Replacements in a minibinder against a leucine-rich repeat from Saccharophagus degradans

Target, a leucine-rich repeat protein or one domain of it: MVNKILCAAILANLLTGCAKYSVAVNDNTVYTPPPIFTAFSTPDRNLQRCIDATIKENHLTQAEQLKRLFCPNSEIKNLNGIEIFKGIVVLDLSNNQIVDITPIKALQNVKQVNLAGNAIETLAPLANNKKLEQVLAAKNAKLECDSTVPLKHIKELSLPAHCNN

Starting binder: QAEELKALKLELRFLIERFKSKTRYYKDKIRRAIDNGGDPDEIEEIMRKAMKDMRRYKRKIRKMERKIKNEKNKDKKKKKKHD

Predicted structure:
């Protein structure tokens, strides 16, 4: 049965954890997982919800631990507050209502960003994100094409059709 | 053309990253359930949800792969033109 096969594969990966009980004889410590990270807020309620869910799902205890954030189709308008998550490497903000991406400037570890399907007018804030390897910015109808000039060195840069001539 | 194909490949990469993230989530959730007493009914429910999500992502990925294949076929049919 499919359930048995999947269960066996997962159990095989988990059996290697047995060694952690070898030497805790004199310590009567009740294990309590560390509290998740809650010391932040964002003005945009939809961004707040997306980040909160990511932190809870991955049991993140510090802002730096948030490496991958996926908030597509979330009706996000305002990115303020995202600046503290400096560990982000992969950022998906596709199909939102974002205009100002200035807060992404602080995310100096970002390698991959998806901004497709927003209302972005300039990509200039990304000019100093030196680790960027992939930027998807298609379907940003008002994007000022001159703002993409500092980004032309990026290996995989996808722009709206009106900027490809 | 080449720009549309590039956009589709990037979209597929983001979809694959979401799939990987969801797989890690379910592996971690099962591990914690086992550590917290290993209730078989709880573990079975987590496994059921995991399989449903994995099927959904596999469908989305196959759909994106077909879009990429179709776009490659359009590129092969186009000839260079002097403008």
């Amino acid at each position: 049965m499919v359930n048995k096969i999947l269960c066996a594969a997962i159990l095989a990966n988990l059996l290697t954890g047995c060694a952690k009980y070898s030497v805790a004889v004199n310590d009567n410590t009740v294990y309590t997982p560390p509290p998740i990270f809650t010391a932040f807020s964002t003005p945009d309620r939809n961004l707040q919800r997306c980040i909160d869910a990511t932190i809870k799902e991955n049991h993140l205890t510090q802002a730096e631990q948030l490496k991958r954030l996926f908030c597509p189709n979330s009706e996000i308008k305002n990115l303020n507050g995202i600046e503290i998550f400096k560990g982000i490497v992969v950022l998906d903000l596709s199909n939102n209502q974002i205009v100002d991406i200035t807060p992404i400037k602080a995310l100096q570890n970002v390698k991959q960003v998806n901004l497709a399907g927003n209302a972005i007018e300039t990509l200039a804030p990304l000019a100093n994100n030196k680790k960027l390897e992939q930027v998807l910015a298609a379907k940003n109808a008002k994007l000022e094409c001159d703002s993409t000039v500092p980004l032309k060195h990026i290996k995989e840069l996808s722009l709206p059709a009106h900027c490809n001539n | 053309q080449a720009e549309e194909l590039k956009a589709l490949k990037l979209e597929l990469r983001f979809l694959i990253e979401r799939f990987k993230s969801k797989t890690r989530y379910y592996k971690d959730k099962i591990r914690r359930a086992i550590d917290n007493g290993g209730d078989p009914d709880e573990i079975e429910e987590i496994m059921r949800k995991a399989m449903k999500d994995m099927r959904r992502y596999k469908r989305k990925i196959r759909k994106m792969e077909r879009k990429i294949k179709n776009e490659k076929n359009k590129d092969k049919k186009k000839k260079k033109k002097h403008d």

All structures, and all judgements of whether binding rises, falls or holds, are computed rather than measured.

1. With phenylalanine in place of Arg13 and methionine in place of Phe14, both in the binder's first helix, predicted binding goes down. Arg13's salt bridge to target Glu156 gives way to packing on target Val90 and Gln112. Met14 keeps the ring's contacts with target strand residues Val90, Gln112, Val113 and Asn114, but loses Asp92. The pose shifts, and binder Lys6 loses its contacts. The starting binder remains the running best.

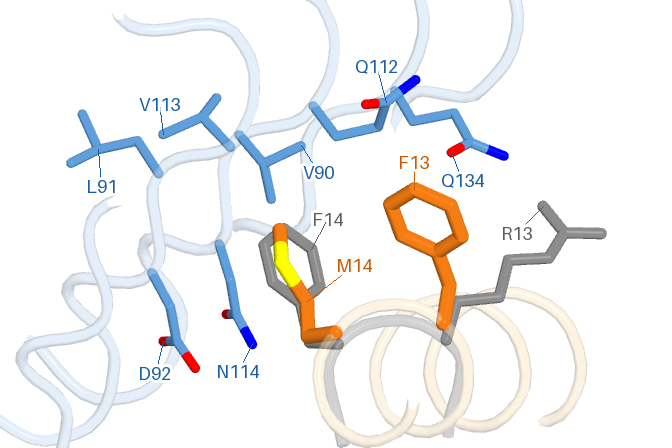
Phe13 and Met14 near target Val90, Gln112 and Asn114, with old side chains gray, new ones orange and target residues blue. The close-ups each come from a single predicted structure, whose polar contacts are dashed; the description keeps to bonds found in a majority of the models.

2. The predicted effect of tyrosine in place of Arg18 and lysine in place of Met47 is weaker binding. Arg18 rests against target Phe70, while Met47, in the second helix, touches target Leu6 and Ile10. Charge may suit that greasy patch poorly, but the mutant has no reliable pose to show it. Neither replacement is kept.

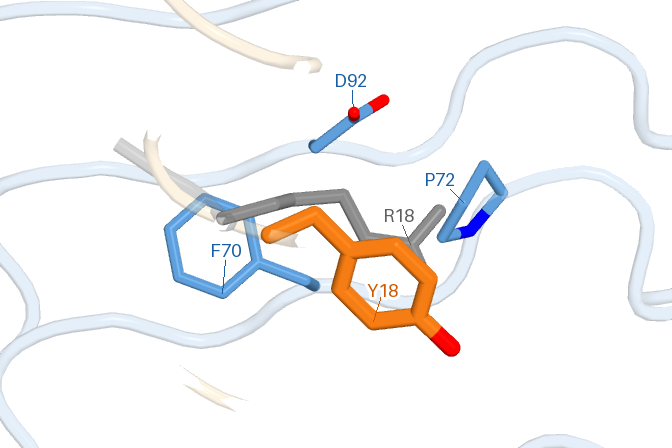
Tyrosine in place of Arg18, near target Phe70, Pro72 and Asp92.

3. The mutant with leucine in place of Phe14 and lysine in place of Arg31 is predicted to lower affinity sharply, and is discarded. Its placement is uncertain. Arg31 only grazes target Leu14, so the likelier cause is the loss of Phe14's flat ring, which spans neighbouring target strands.

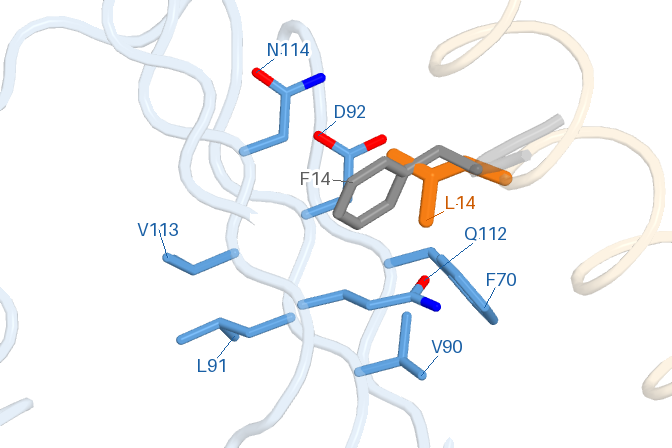
Leucine in place of Phe14, near target Val90, Asp92, Gln112 and Asn114.

4. The binder with histidine in place of Lys6 and lysine in place of Arg32 is expected to underperform the running best by far. Lys6 hydrogen-bonds to the backbone of target Leu157 and touches Ser158, while Arg32 packs against and hydrogen-bonds to target loop residue His59. Either replacement could disturb these contacts, but no dependable pose emerges. Both are dropped.

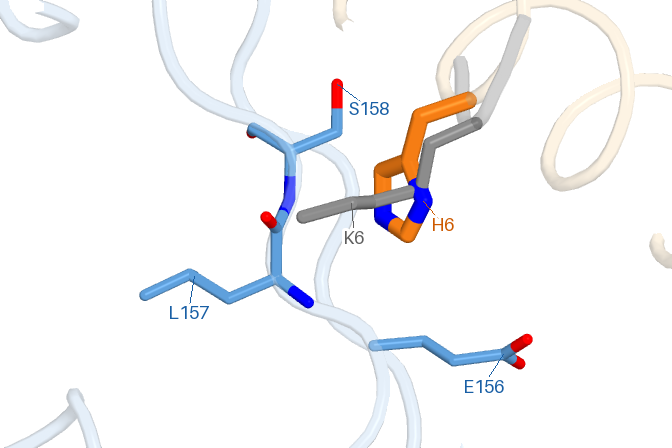
Histidine in place of Lys6, overlaid on the earlier pose near target Glu156, Leu157 and Ser158.

5. The mutant with lysine in place of Arg13 and leucine in place of Phe14 is predicted to bind much less tightly than the running best, and is set aside. The complex cannot be modelled with confidence. Lysine retains the charge that pairs with target Glu156, so suspicion falls on Leu14, shared with mutant 3.

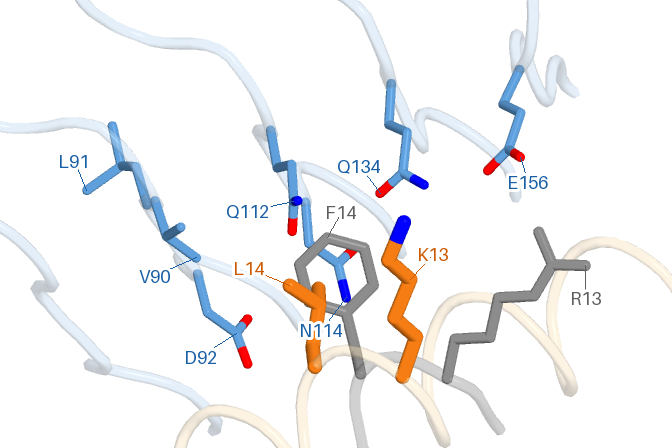
Lys13 and Leu14 near target Val90, Gln112, Asn114 and Glu156.

6. With alanine in place of Phe14 and asparagine in place of Lys27, predicted binding drops steeply, leaving the running best unchanged. No pose is trustworthy. Lys27 has no stable target contact to lose, whereas a methyl group at position 14 would probably leave the surface around target Val90 uncovered.

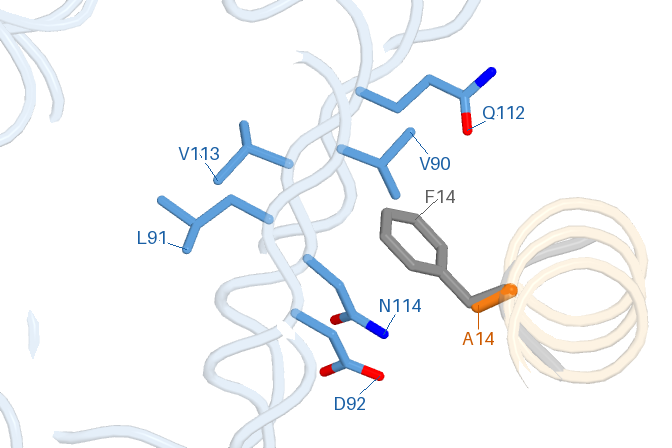
Alanine in place of Phe14, overlaid on the earlier pose near target Val90, Gln112 and Asn114.

7. The expected effect of leucine in place of Arg13 and tyrosine in place of Phe14 is much weaker binding. Leucine cannot form the salt bridge to target Glu156, and tyrosine adds a hydroxyl that may not fit against the strands. Without a credible pose, the cause stays open. Neither is retained.

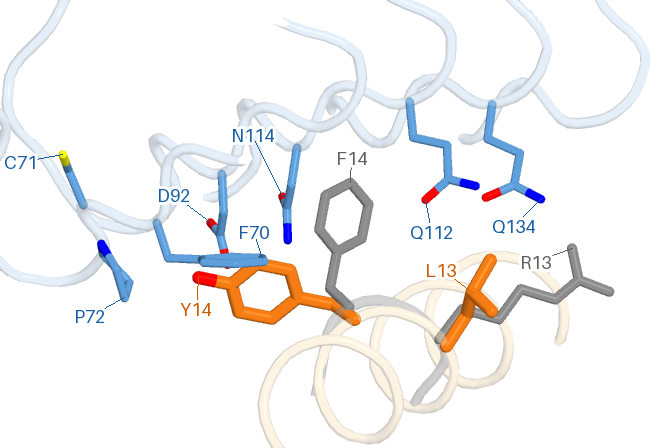
Leu13 and Tyr14 overlaid on the earlier pose near target Asp92, Gln112 and Asn114.

8. The mutant with valine in place of Glu17 and tyrosine in place of Arg18 is computed to be strongly affinity-lowering, and is not kept. Both original side chains lie against target Phe70. Short, branched valine may fail to reach that ring and is less favorable in a helix, though the mutant's placement is too uncertain to tell.

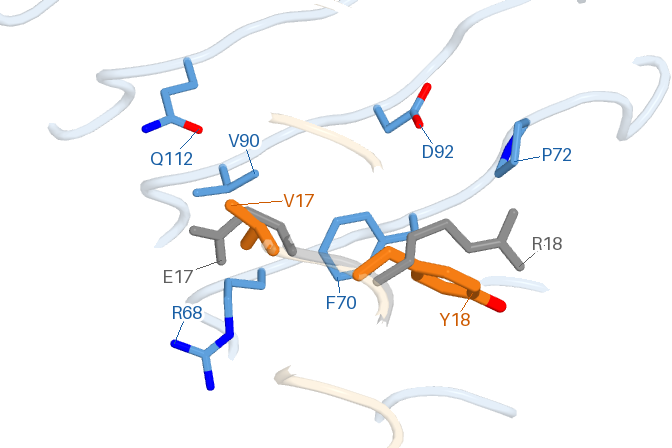
Val17 and Tyr18 overlaid on the earlier pose near target Arg68, Phe70 and Val90.

9. The binder with arginine in place of Phe14 and glutamine in place of Met47 is predicted to underperform the running best. It docks differently, with Arg14 making no lasting contact. Gln47 leaves target Leu6 and Ile10 for Phe40 and Ile84, and hydrogen-bonds to the backbone of target Ala39. Losing the ring plausibly unseats the original pose. The starting binder stays.

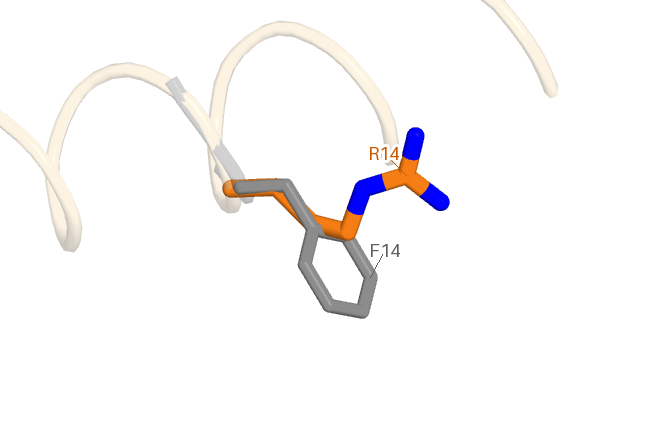
Arginine in place of Phe14, with the old binder laid onto the new pose and no target residue close enough to draw.

10. The mutant with tyrosine in place of both Arg18 and Ser21 is predicted to bind more tightly, and becomes the running best. Tyr18 still touches target Phe70. Where Ser21 only brushed that ring, Tyr21 packs against it and target Asn58, and hydrogen-bonds to the target helix at Glu57 and Asn58. As the pose shifts, binder Glu17 gains a salt bridge to target Arg68 and contact with Val90. Tyr18 also appears in mutants 2 and 8, so Tyr21's reach is the likelier benefit, although it is not isolated.

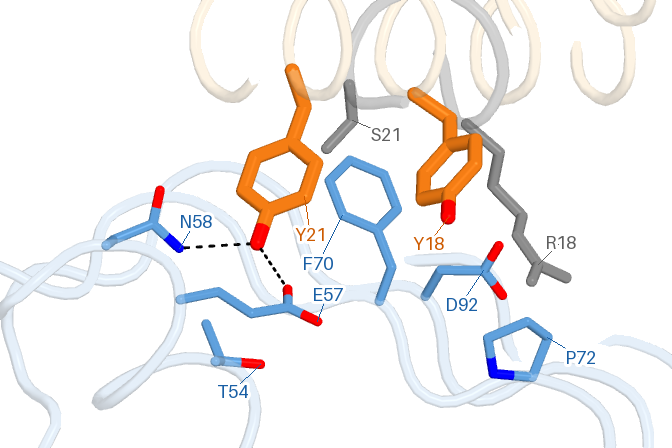
Tyr18 and Tyr21 near target Glu57, Asn58 and Phe70.

11. With tryptophan in place of Tyr21 and leucine in place of Gly38, predicted binding goes far down, and both are discarded. No reliable pose remains. Tryptophan is bulkier and lacks the hydroxyl suited to target Glu57 and Asn58. Gly38 makes no regular target contact, but its binder loop may need glycine's flexibility.

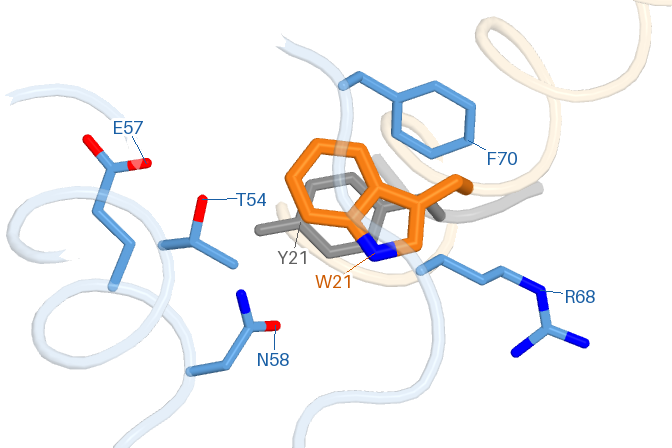
Tryptophan in place of Tyr21, near target Glu57, Asn58, Arg68 and Phe70.

12. The computed effect of leucine in place of Lys6 and phenylalanine in place of Asn36 is stronger binding, and both enter the running best. In a shifted pose, Leu6 gives up the hydrogen bond to target Leu157 and lies against target Glu156 and Ser158. Position 36 has no persistent contact before or after. Nonpolar packing on this strand may explain the gain, though the replacements are not separated.

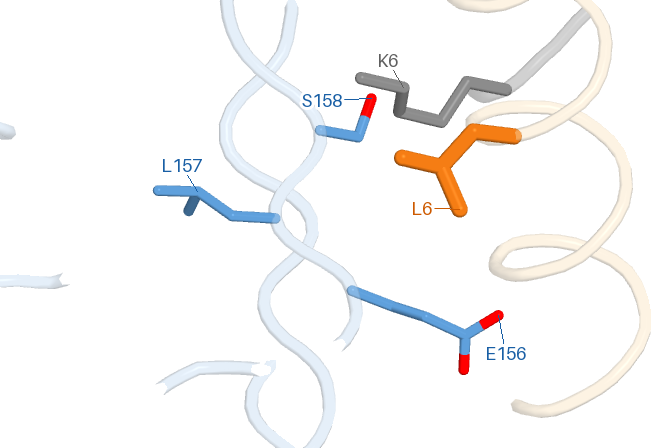
Leucine in place of Lys6, near target Glu156, Leu157 and Ser158.

13. The mutant with valine in place of Arg13 and aspartate in place of Arg24 is predicted to enhance affinity, and becomes the running best. Arg24 sat close to the like-charged target Arg68, whereas Asp24 forms a salt bridge with it. Val13 only skims target Gln112 and Gln134, but binder Lys9 takes over the bridge to target Glu156. The pose shifts, with binder Tyr21 gaining contact with target Arg68, Glu17 losing its bridge there, and Phe14 leaving target Asp92. Turning repulsion into attraction is the plausible, though unisolated, cause.

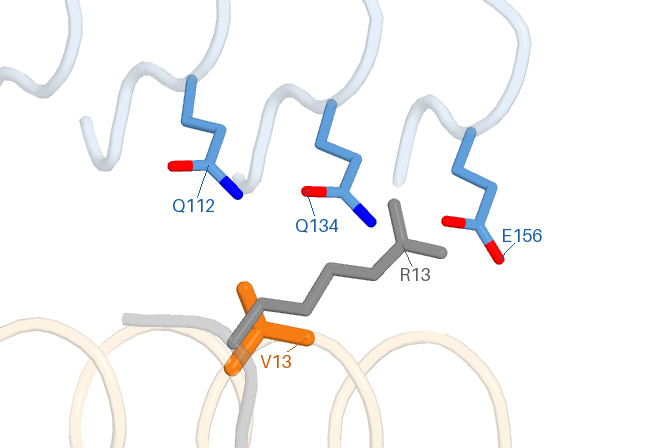
Valine in place of Arg13, near target Gln112, Gln134 and Glu156.

14. The binder with alanine in place of both Glu3 and Phe36 is expected to roughly match the running best, which stays. Ala3 still touches target Asn164 but loses Glu3's hydrogen bonds to target Ser158 and the Leu159 backbone. Position 36 remains without a stable contact. Neither those bonds nor the ring appears essential.

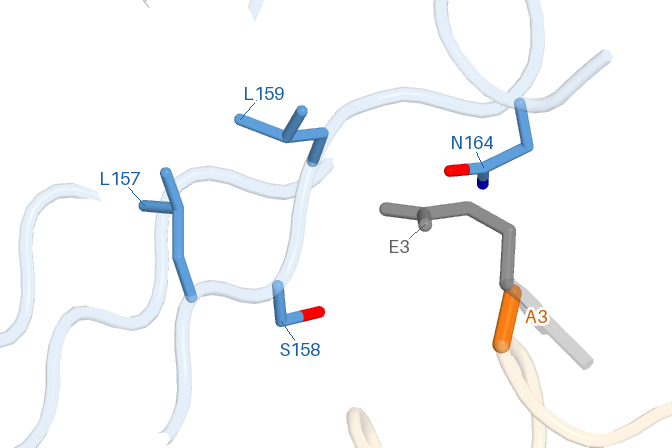
Alanine in place of Glu3, near target Ser158, Leu159 and Asn164.

15. The mutant with glutamate in place of Ala7 and glutamine in place of Glu11 is modelled to bind about as tightly as the running best, and is not adopted. Ala7 grazed target Leu136 and Ser158, while the longer Glu7 reaches target Ala138. Position 11 only brushes target Leu136 either way. The pose shifts and binder Glu3 loses its hydrogen bonds, so small gains and losses may cancel.

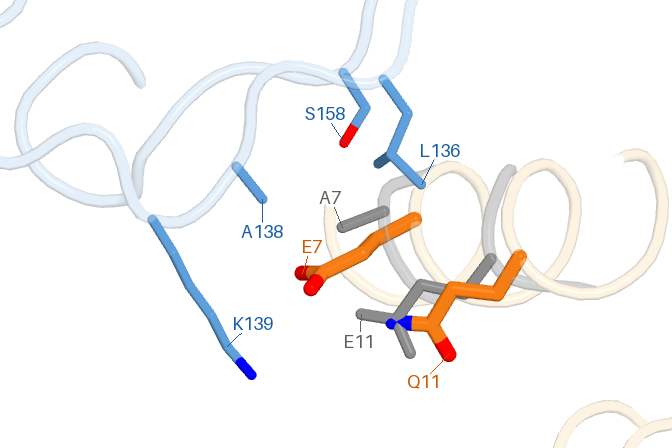
Glu7 and Gln11 near target Leu136, Ala138 and Ser158.

16. With lysine in place of Tyr21 and serine in place of Asp35, predicted binding falls sharply, and both are dropped. The binder adopts another pose, where Lys21 holds none of tyrosine's contacts with target Asn58, Arg68 and Phe70. Position 35, formerly skimming the target's own Tyr21, now touches target Phe70 and hydrogen-bonds to Asp92 and Asn114. Lost ring packing and a positive charge near target Arg68 may drive the move.

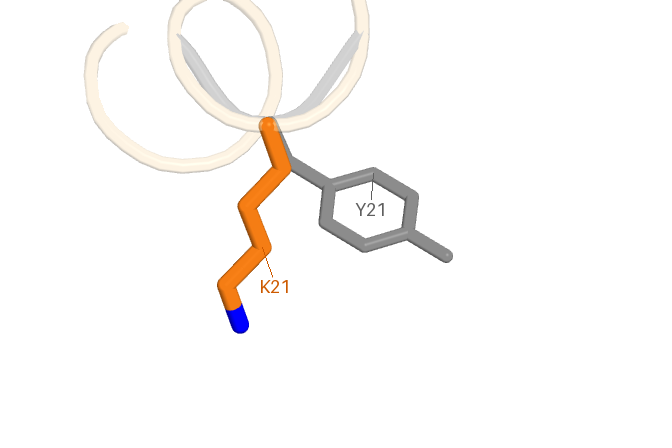
Lysine in place of Tyr21, with the old binder laid onto the new pose and no target residue close enough to draw.

17. The predicted effect of threonine in place of Val13 and glycine in place of Phe14 is far weaker binding, so the running best stands. The pose is uncertain. Threonine resembles the lightly engaged valine in shape, whereas glycine removes the ring from the target strands and tends to destabilize helices, making it the probable cause.

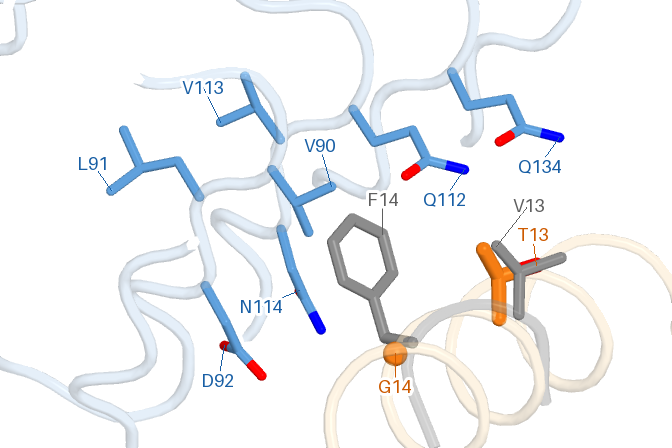
Thr13 and Gly14 overlaid on the earlier pose near target Val90, Gln112 and Asn114.

18. The mutant with glutamate in place of Ala7 and lysine in place of Met47 is predicted to roughly preserve affinity, and is not adopted. Glu7 touches target Ala138 and forms a salt bridge with Lys139, while Lys47 loses methionine's contact with target Cys7. In the shifted pose, binder Phe36 meets target Tyr31. These gains may offset a cost at position 47, or each change may matter little.

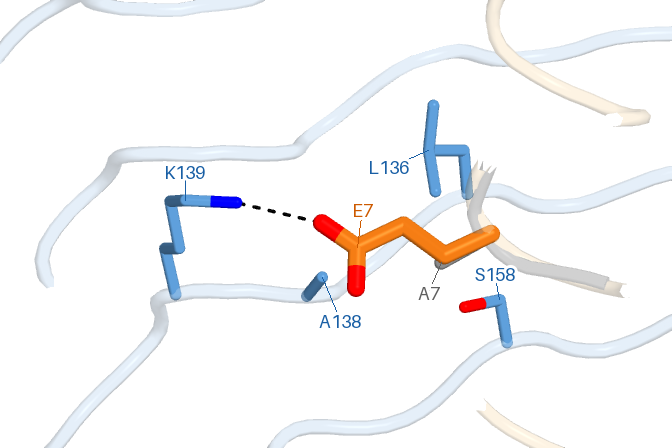
Glutamate in place of Ala7, near target Ala138 and Lys139.

The best design overall is mutant 13, carrying Leu6, Val13, Tyr18, Tyr21, Asp24 and Phe36. It has a confidently modelled interface and is predicted to bind far better than the starting binder.

Final binder: QAEELLALKLELVFLIEYFKYKTDYYKDKIRRAIDFGGDPDEIEEIMRKAMKDMRRYKRKIRKMERKIKNEKNKDKKKKKKHD

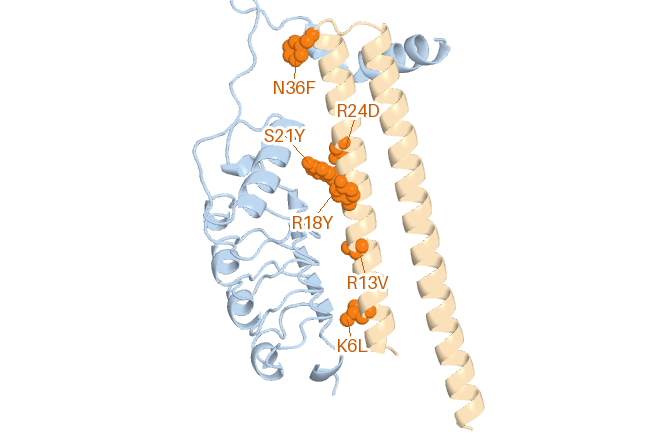
The final complex, with the target pale blue, the binder pale orange and side chains that differ from the start as orange spheres.

The predictions favor a helix laid across the target's strands, with phenylalanine at binder position 14 covering target Val90 and Gln112 to Asn114. They also favor tyrosine at 21, packing on target Phe70 and hydrogen-bonding to Asn58, and an acidic residue at 24 facing target Arg68. Binder Glu17 and Tyr18 add packing on target Phe70. Nonpolar Leu6 and Leu10 cover the strand surface around target Glu156, whose charge can be met by binder Lys9 without arginine at 13. Binder Arg32 retains its hydrogen bond to target His59, while positions 3, 7, 11 and 36 appear tolerant.

The predictions argue against replacing Phe14, swapping Tyr21 for tryptophan or lysine, and placing positive charge beside target Arg68. Because every mutant carries two replacements, these preferences for individual positions remain inferences.